Substitutions in an antibody Fv against a Roadblock/LAMTOR2 domain-containing protein

The target is a Roadblock/LAMTOR2 domain-containing protein from Eucestoda.

Target sequence: MLRPRALASALAKVNTGGVQSIMLFSTEGVLLTHTGVIDENEKTKAAIVANIWNIYQKQLELSECETVQEIIIELTRGRLVFTKVASILICIHGSKDIGLGLLRTKINSLVENLQGPLSFLTS

Starting Fv, numbered sequentially along each chain: VH: EVQLVESGGGLVRPGRSLRLSCTVSGFTFSDSDMSWVRQAPGKGLEWISFILSRALSYTKEYAASVKGRFTISRDDSKNIAYLQMNSLKTEDTAVYYCTRTPGYYWLRLGSGGMTVWGQGTTVTVSS VL: DIQMTQSPSSLSASVGDRVTITCRTSQDVDEVLAWYQQKPGKAPKLLIFDAAKLHTGVPSRFSGSGSGTVFTLTISSLQPEDFAAYYCQQSVSPSITFGQGTRLEIK

Structure prediction before any mutation:
Amino acid sequence: MLRPRALASALAKVNTGGVQSIMLFSTEGVLLTHTGVIDENEKTKAAIVANIWNIYQKQLELSECETVQEIIIELTRGRLVFTKVASILICIHGSKDIGLGLLRTKINSLVENLQGPLSFLTS
Amino acid sequence: EVQLVESGGGLVRPGRSLRLSCTVSGFTFSDSDMSWVRQAPGKGLEWISFILSRALSYTKEYAASVKGRFTISRDDSKNIAYLQMNSLKTEDTAVYYCTRTPGYYWLRLGSGGMTVWGQGTTVTVSS
Amino acid sequence: DIQMTQSPSSLSASVGDRVTITCRTSQDVDEVLAWYQQKPGKAPKLLIFDAAKLHTGVPSRFSGSGSGTVFTLTISSLQPEDFAAYYCQQSVSPSITFGQGTRLEIK
């Protein structure tokens, strides 16, 4: 069972050291939970990330044998890493100074903490 | 104006089936998580099932008392939630309400309570 | 399932009284607790969500408090329209549960 305090704790542990925001959203791009200030920029970002994930996942399934594990996007002002747990997408926005290895460690830690609790959502 | 209207209740014998409908207007049904809650005569409220929105994969859950016998579904194009009730027992006799559920509300930006309720439809299961 | 126990099961009170109803949960539900009012023959009506947040249109004489496993609903000055049944409800678990109810009657 995923309680609000447990989710907040998991996000807080990751939301350090160059992390600017963390978003949880549906595969259709509906923002569910985030750290930081919510604005139209964050909602647009969720929709774009969801579209990117869905397009690549669909193409890889059609060509068989492949599933997307994670996507990393290098931006002029930072980095995005995103992945899927059950039917939920997780995206971490890091500053441009954050190391890619640290960013991947942070998102993998979040996946590990959320995989069990979110398993009741069907995909 | 927000409305939830239940229909399909009636008198049935044990072992039979009924399908309840909940017709929704006045809010965006496709974004909403929906529940059925029942109340036996003179008794308290019992949540029996929810179906989450498409954003949460139409995830369904059932109370232990009805699991395996009842099936919840929805038609987003018609703004209707359904409850298919099979193998009815006398203890299923109740007023059945549809309501907009908190579901797993804390994963969503939104209300944490069942904010909108229908008037209920009565199901009587009697030999 | 998370068991929800309300106390008292019923009480009698007079207009103007301060009334407190307690809800105890078998597991920690953080603050994911709601309170409902139900009058005879009517659907329930949301009063309080997230343990202490007042739903739109609910009179300020209603208040909620608590966290974790013990929660209270307080009516600071009872009005004639407040005589009803009251239910707590948790939704931290996908298997939603209600308390057994508290009947508030006029003395």

Every structure and outcome below reflects a computed view of the interface, and none is a laboratory measurement.

The first round combines heavy-chain S57I and L109F, and the predicted hold on the target is stronger. In CDR-H2, S57 forms hydrogen bonds with target S87 and the T122 backbone, which isoleucine trades for close contact with S87 and L121 through S123. In CDR-H3, L109 only grazes the target, whereas F109 lies against target L31 and H34 and forms a backbone hydrogen bond with L32. Both side chains may bury more surface, but neither can be credited alone. The pair becomes the baseline.

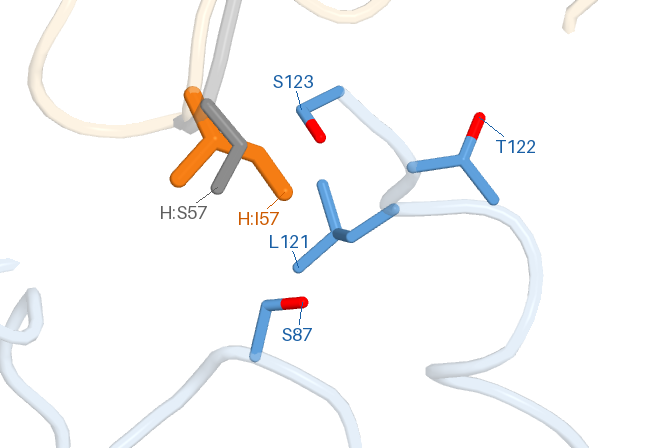
Heavy-chain S57I, with the old side chain in gray, the new one in orange, and target S87, L121, T122 and S123 in blue. These views use one predicted model apiece and draw its polar contacts as dashes; only those that persist from model to model count as bonds in the text.

Predicted binding by the heavy-chain G103V variant surpasses that of the baseline. Neither residue at this CDR-H3 position makes steady contact with the target, and heavy-chain L56 loses target L32 while heavy-chain T59 loses its hydrogen bond to the target T122 backbone. The contacts do not explain the gain, although valine may restrain the loop more than glycine does. G103V is carried forward.

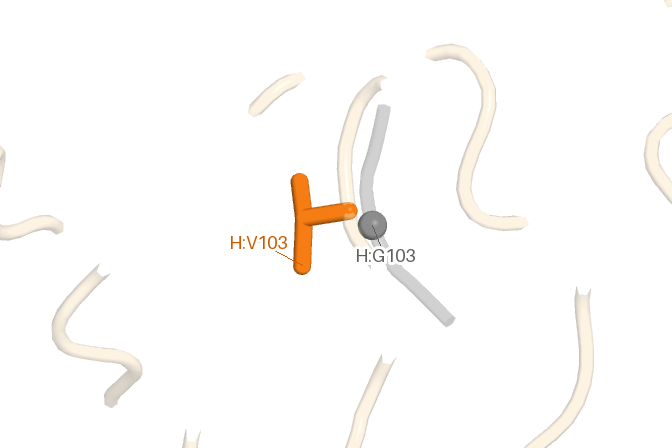
Heavy-chain G103V, with no target residue near enough to be drawn.

For heavy-chain Y104W, the model expects binding to hold about level. Tyrosine at this CDR-H3 position rests against target F120, and tryptophan extends the contact to L2, L118 and L121. The wider hydrophobic footprint brings no clear benefit, perhaps because the salt bridge between light-chain E31 and target R5 is lost. The baseline keeps tyrosine.

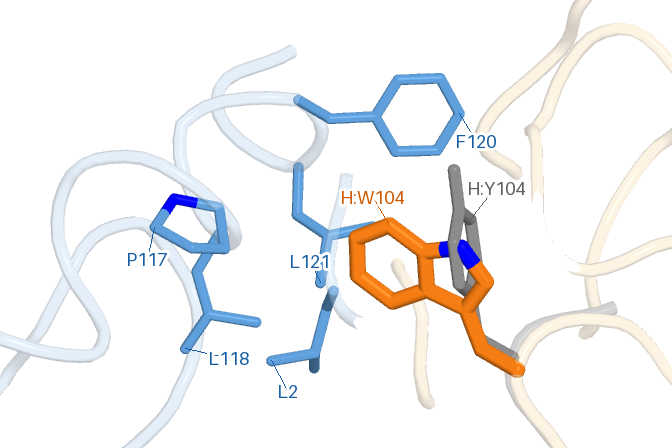
Heavy-chain Y104W beside target L2, P117, L118, F120 and L121.

Heavy-chain L107H, within CDR-H3, is predicted to strongly disfavor binding. L107 shares a backbone hydrogen bond with target T33, whereas histidine only brushes L7, L32 and T33. Heavy-chain L56 and T59 recover their earlier contacts, but heavy-chain W106 loses its hydrogen bond to target L2 and its contact with R3 and P4. A more polar side chain here appears to unseat the neighboring part of the loop, and it is not retained.

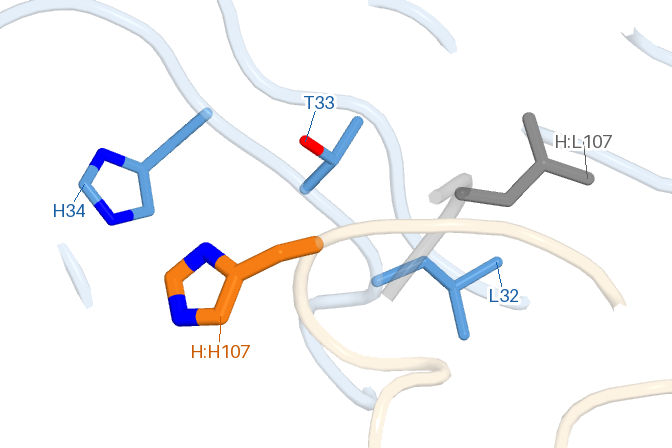
Heavy-chain L107H near target L32, T33 and H34, with the old binder overlaid on the new pose.

Introducing heavy-chain W106M is expected to lower binding. In CDR-H3, tryptophan covers target L2, R3, P4 and L7 and forms a hydrogen bond with the L2 backbone. Methionine keeps only a glancing contact with L7, while heavy-chain I57 and light-chain I2 lose target S123 and M1, respectively. This site probably suits a broad ring with a hydrogen-bond donor, and the methionine side chain offers neither. W106 stays.

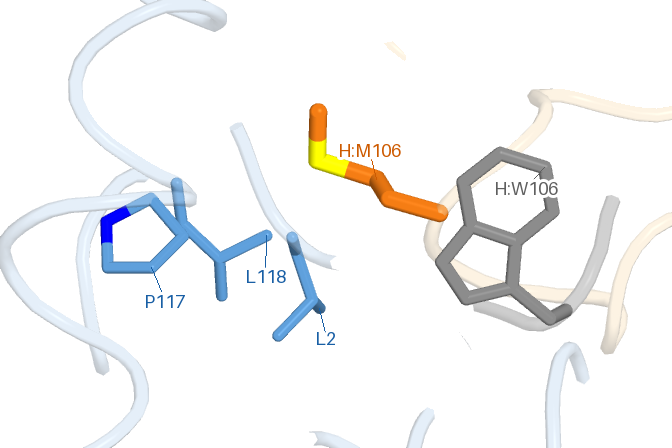
Heavy-chain W106M near target L2, P117 and L118, with the old binder overlaid on the new pose.

Modelled binding by the heavy-chain Y104F variant resembles that of the baseline. Both rings sit against target F120, which suggests that the tyrosine hydroxyl contributes little to this nonpolar contact. The baseline is unchanged.

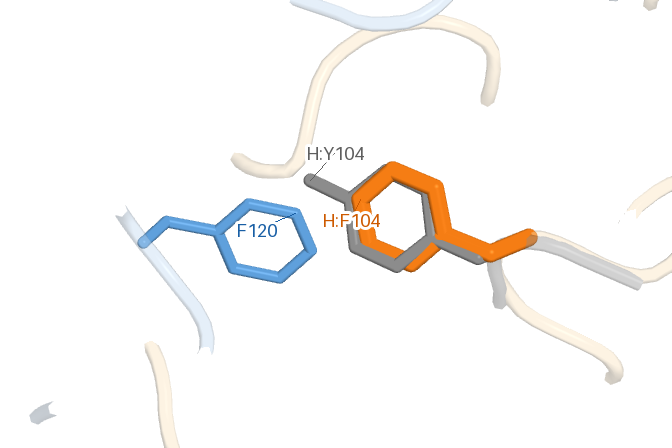
Heavy-chain Y104F beside target F120.

For heavy-chain L52I together with R108E, the model expects binding to fall sharply. At position 52 in CDR-H2, both isomers merely skim target L121. In CDR-H3, R108 lies along target L32, but glutamate finds no steady partner. Heavy-chain R54 also loses its salt bridge to target E28, and heavy-chain I57 loses target T122. The charge reversal is a plausible cause, but this round does not separate the substitutions. Neither is kept.

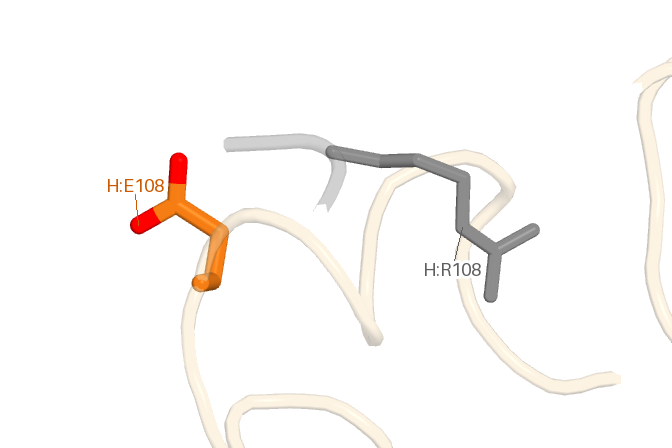
Heavy-chain R108E, with the old binder overlaid on the new pose and no target residue near enough to be drawn.

Heavy-chain Y104I, within CDR-H3, favors binding in the prediction. Isoleucine preserves the contact that tyrosine makes with target F120, and heavy-chain T59 regains its hydrogen bond to the target T122 backbone. Since tyrosine, phenylalanine and tryptophan fare alike, a smaller, branched hydrophobe may meet F120 while letting nearby residues settle more favorably. Y104I joins the baseline.

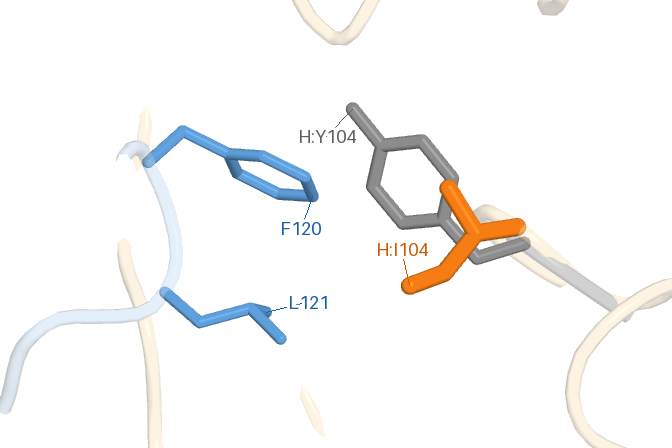
Heavy-chain Y104I beside target F120 and L121.

Introducing heavy-chain F109W is predicted to lower binding substantially. In the current baseline, F109 rests on target strand residues T33 and H34. Tryptophan keeps T33 but exchanges H34 for I38, and heavy-chain W106 loses target R3 and its hydrogen bond to L2. The larger ring seems to sit differently on the strand, at a cost to the rest of CDR-H3. F109 is retained.

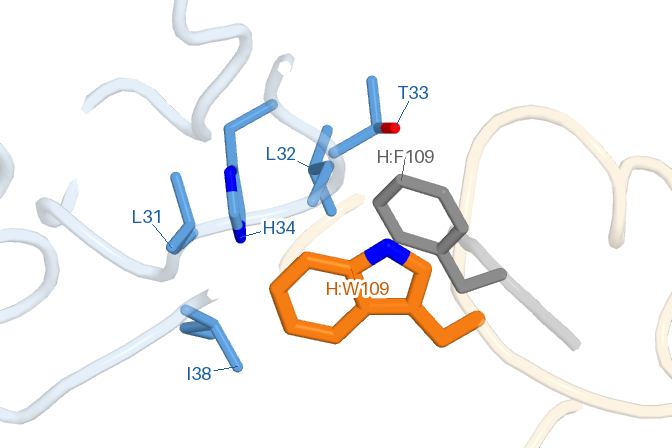
Heavy-chain F109W beside target L31, L32, T33, H34 and I38.

In the heavy-chain I104S variant, the computed hold on the target is much weaker. Serine gives up the contact with target F120 and makes no steady replacement. Heavy-chain W106 loses target R3 and L7, and heavy-chain R108 loses target L32, although heavy-chain L107 gains target L2. Together with the earlier rounds, this suggests that position 104 needs enough nonpolar bulk to reach F120. Isoleucine stays.

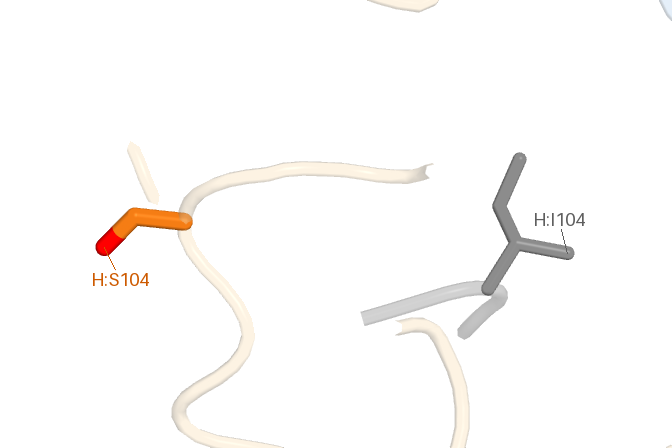
Heavy-chain I104S, with the old binder overlaid on the new pose and no target residue near enough to be drawn.

Predicted binding by the heavy-chain L107Q variant trails far behind that of the baseline. Leucine now contacts target I88 in addition to its backbone hydrogen bond with T33, and glutamine keeps neither interaction. Heavy-chain W106 gains target T33 but again loses R3 and the hydrogen bond to L2. The similar results for histidine and glutamine suggest that a nonpolar side chain helps hold this backbone against the target strand. L107 remains.

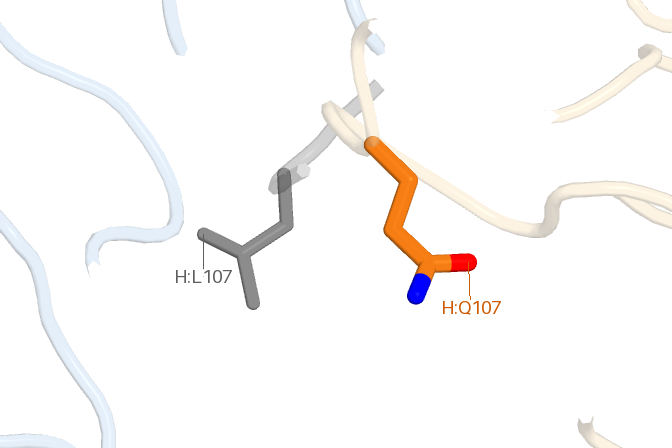
Heavy-chain L107Q, with the old binder overlaid on the new pose and no target residue near enough to be drawn.

For heavy-chain L52V, the model expects a steep fall in binding. Leucine lightly touches target F120 and L121, while the shorter valine has no steady contact. Nearby, heavy-chain I57 trades target S87 and S123 for L121, and heavy-chain T59 loses target F120. New contacts from CDR-H3 do not compensate. L52 may therefore matter mainly as a support for CDR-H2, and it is kept.

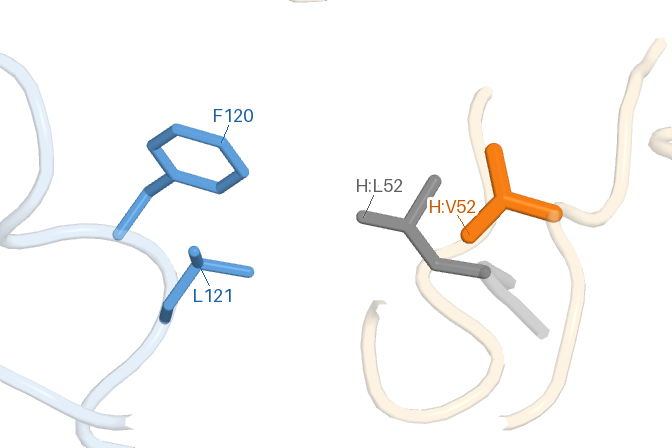
Heavy-chain L52V beside target F120 and L121.

Heavy-chain R54E, within CDR-H2, strongly disfavors modelled binding. Arginine lies against target E28 and forms a salt bridge with it, whereas glutamate makes only marginal contact, consistent with repulsion between like charges. More distant interactions also lapse, including the salt bridge between light-chain D28 and target R3. The baseline keeps R54.

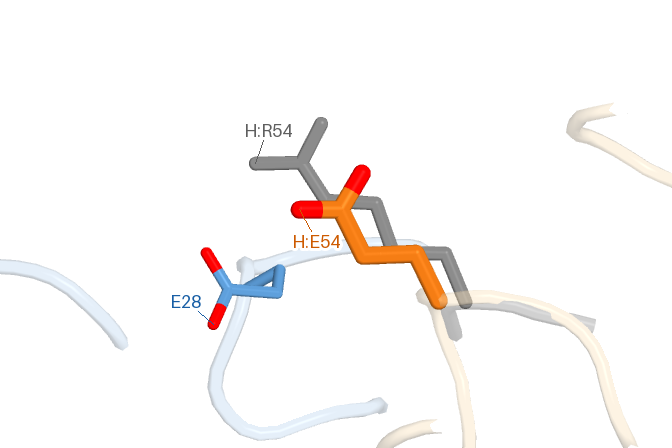
Heavy-chain R54E beside target E28.

Introducing light-chain D30N is expected to lower binding greatly. In CDR-L1, aspartate contacts target R3, P4 and R5, forming salt bridges with the arginines and a hydrogen bond with the R5 backbone. The variant cannot be placed reliably on the target, so its contacts are unknown. Asparagine is similar in size but neutral, which points to the lost charge as the likely cause. D30 is retained.

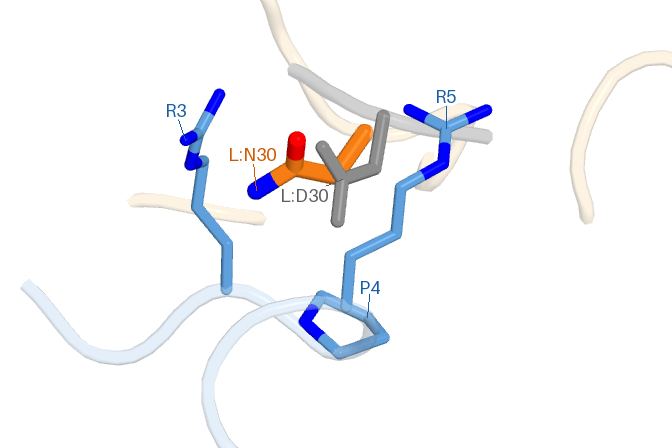
Light-chain D30N near target R3, P4 and R5, with the variant overlaid on the earlier design's pose.

In the variant carrying heavy-chain R54K and Y58V, the predicted hold on the target is far weaker. In the baseline CDR-H2, R54 pairs with target E28 and Y58 only grazes target T122. The model finds no dependable binding arrangement for the variant. Lysine may reproduce the arginine geometry poorly despite its charge, or Y58 may help shape the loop, but the effects cannot be separated. Neither substitution is kept.

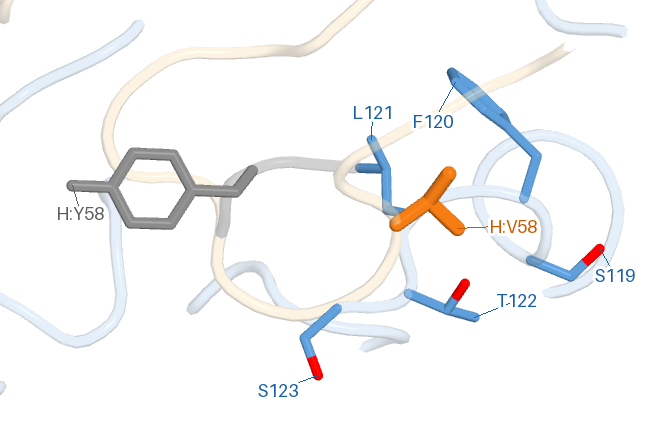
Heavy-chain Y58V near target S119 through S123, with the variant overlaid on the earlier design's pose.

Computed binding by the light-chain S93F variant trails that of the baseline. Serine in CDR-L3 just brushes target M1, while phenylalanine reaches F120. New hydrogen bonds form elsewhere, but light-chain D28 and D30 lose their salt bridges to target R3, and heavy-chain W106 loses its hydrogen bond to target L2. These losses appear to outweigh the added aromatic contact, and S93 stays.

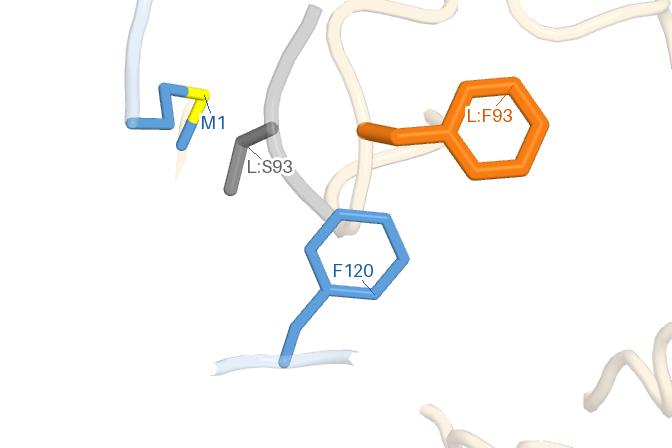
Light-chain S93F beside target M1 and F120.

The best design overall carries heavy-chain S57I, G103V, Y104I and L109F with an unchanged light chain. It is predicted to bind far better than the starting Fv, and its interface is modelled with confidence.

Final sequence: VH: EVQLVESGGGLVRPGRSLRLSCTVSGFTFSDSDMSWVRQAPGKGLEWISFILSRALIYTKEYAASVKGRFTISRDDSKNIAYLQMNSLKTEDTAVYYCTRTPVIYWLRFGSGGMTVWGQGTTVTVSS VL: DIQMTQSPSSLSASVGDRVTITCRTSQDVDEVLAWYQQKPGKAPKLLIFDAAKLHTGVPSRFSGSGSGTVFTLTISSLQPEDFAAYYCQQSVSPSITFGQGTRLEIK

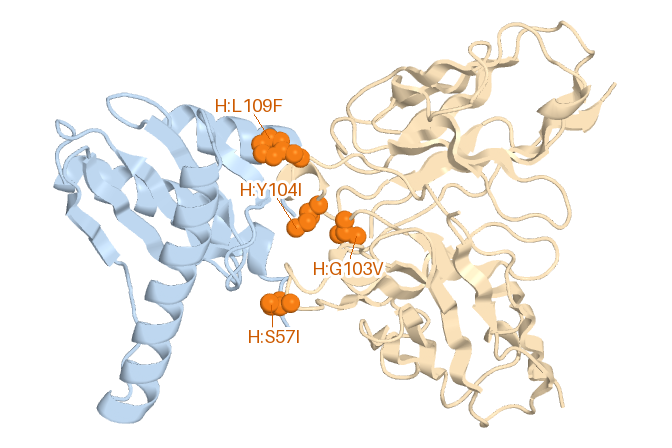
The whole final complex, with the target in pale blue, the binder in pale orange, and the side chains that differ from the start as orange spheres.

The predictions favor a binder that meets this target with a closely fitted, largely hydrophobic CDR-H3. On the heavy chain, they favor a branched nonpolar residue at 104 against target F120, tryptophan at 106 against target L2, R3, P4 and L7, and leucine at 107 beside target T33 and I88. Valine at 103 and leucine at 52 seem to help indirectly. Heavy-chain I57, against target S87, T122 and S123, and heavy-chain F109, against target T33 and H34, are favored as a pair. Complementary charges complete the interface, with heavy-chain R54 facing target E28 and light-chain D28, D30 and E31 facing target R3 and R5.

The predictions argue against polar replacements such as serine at heavy-chain 104 or histidine and glutamine at 107, and against methionine at 106, tryptophan at 109 or valine at 52. They also disfavor reversing the charge of heavy-chain R54 or neutralizing light-chain D30. Added bulk, as at light-chain 93, brings no predicted advantage when its new contacts come at the expense of existing salt bridges and hydrogen bonds.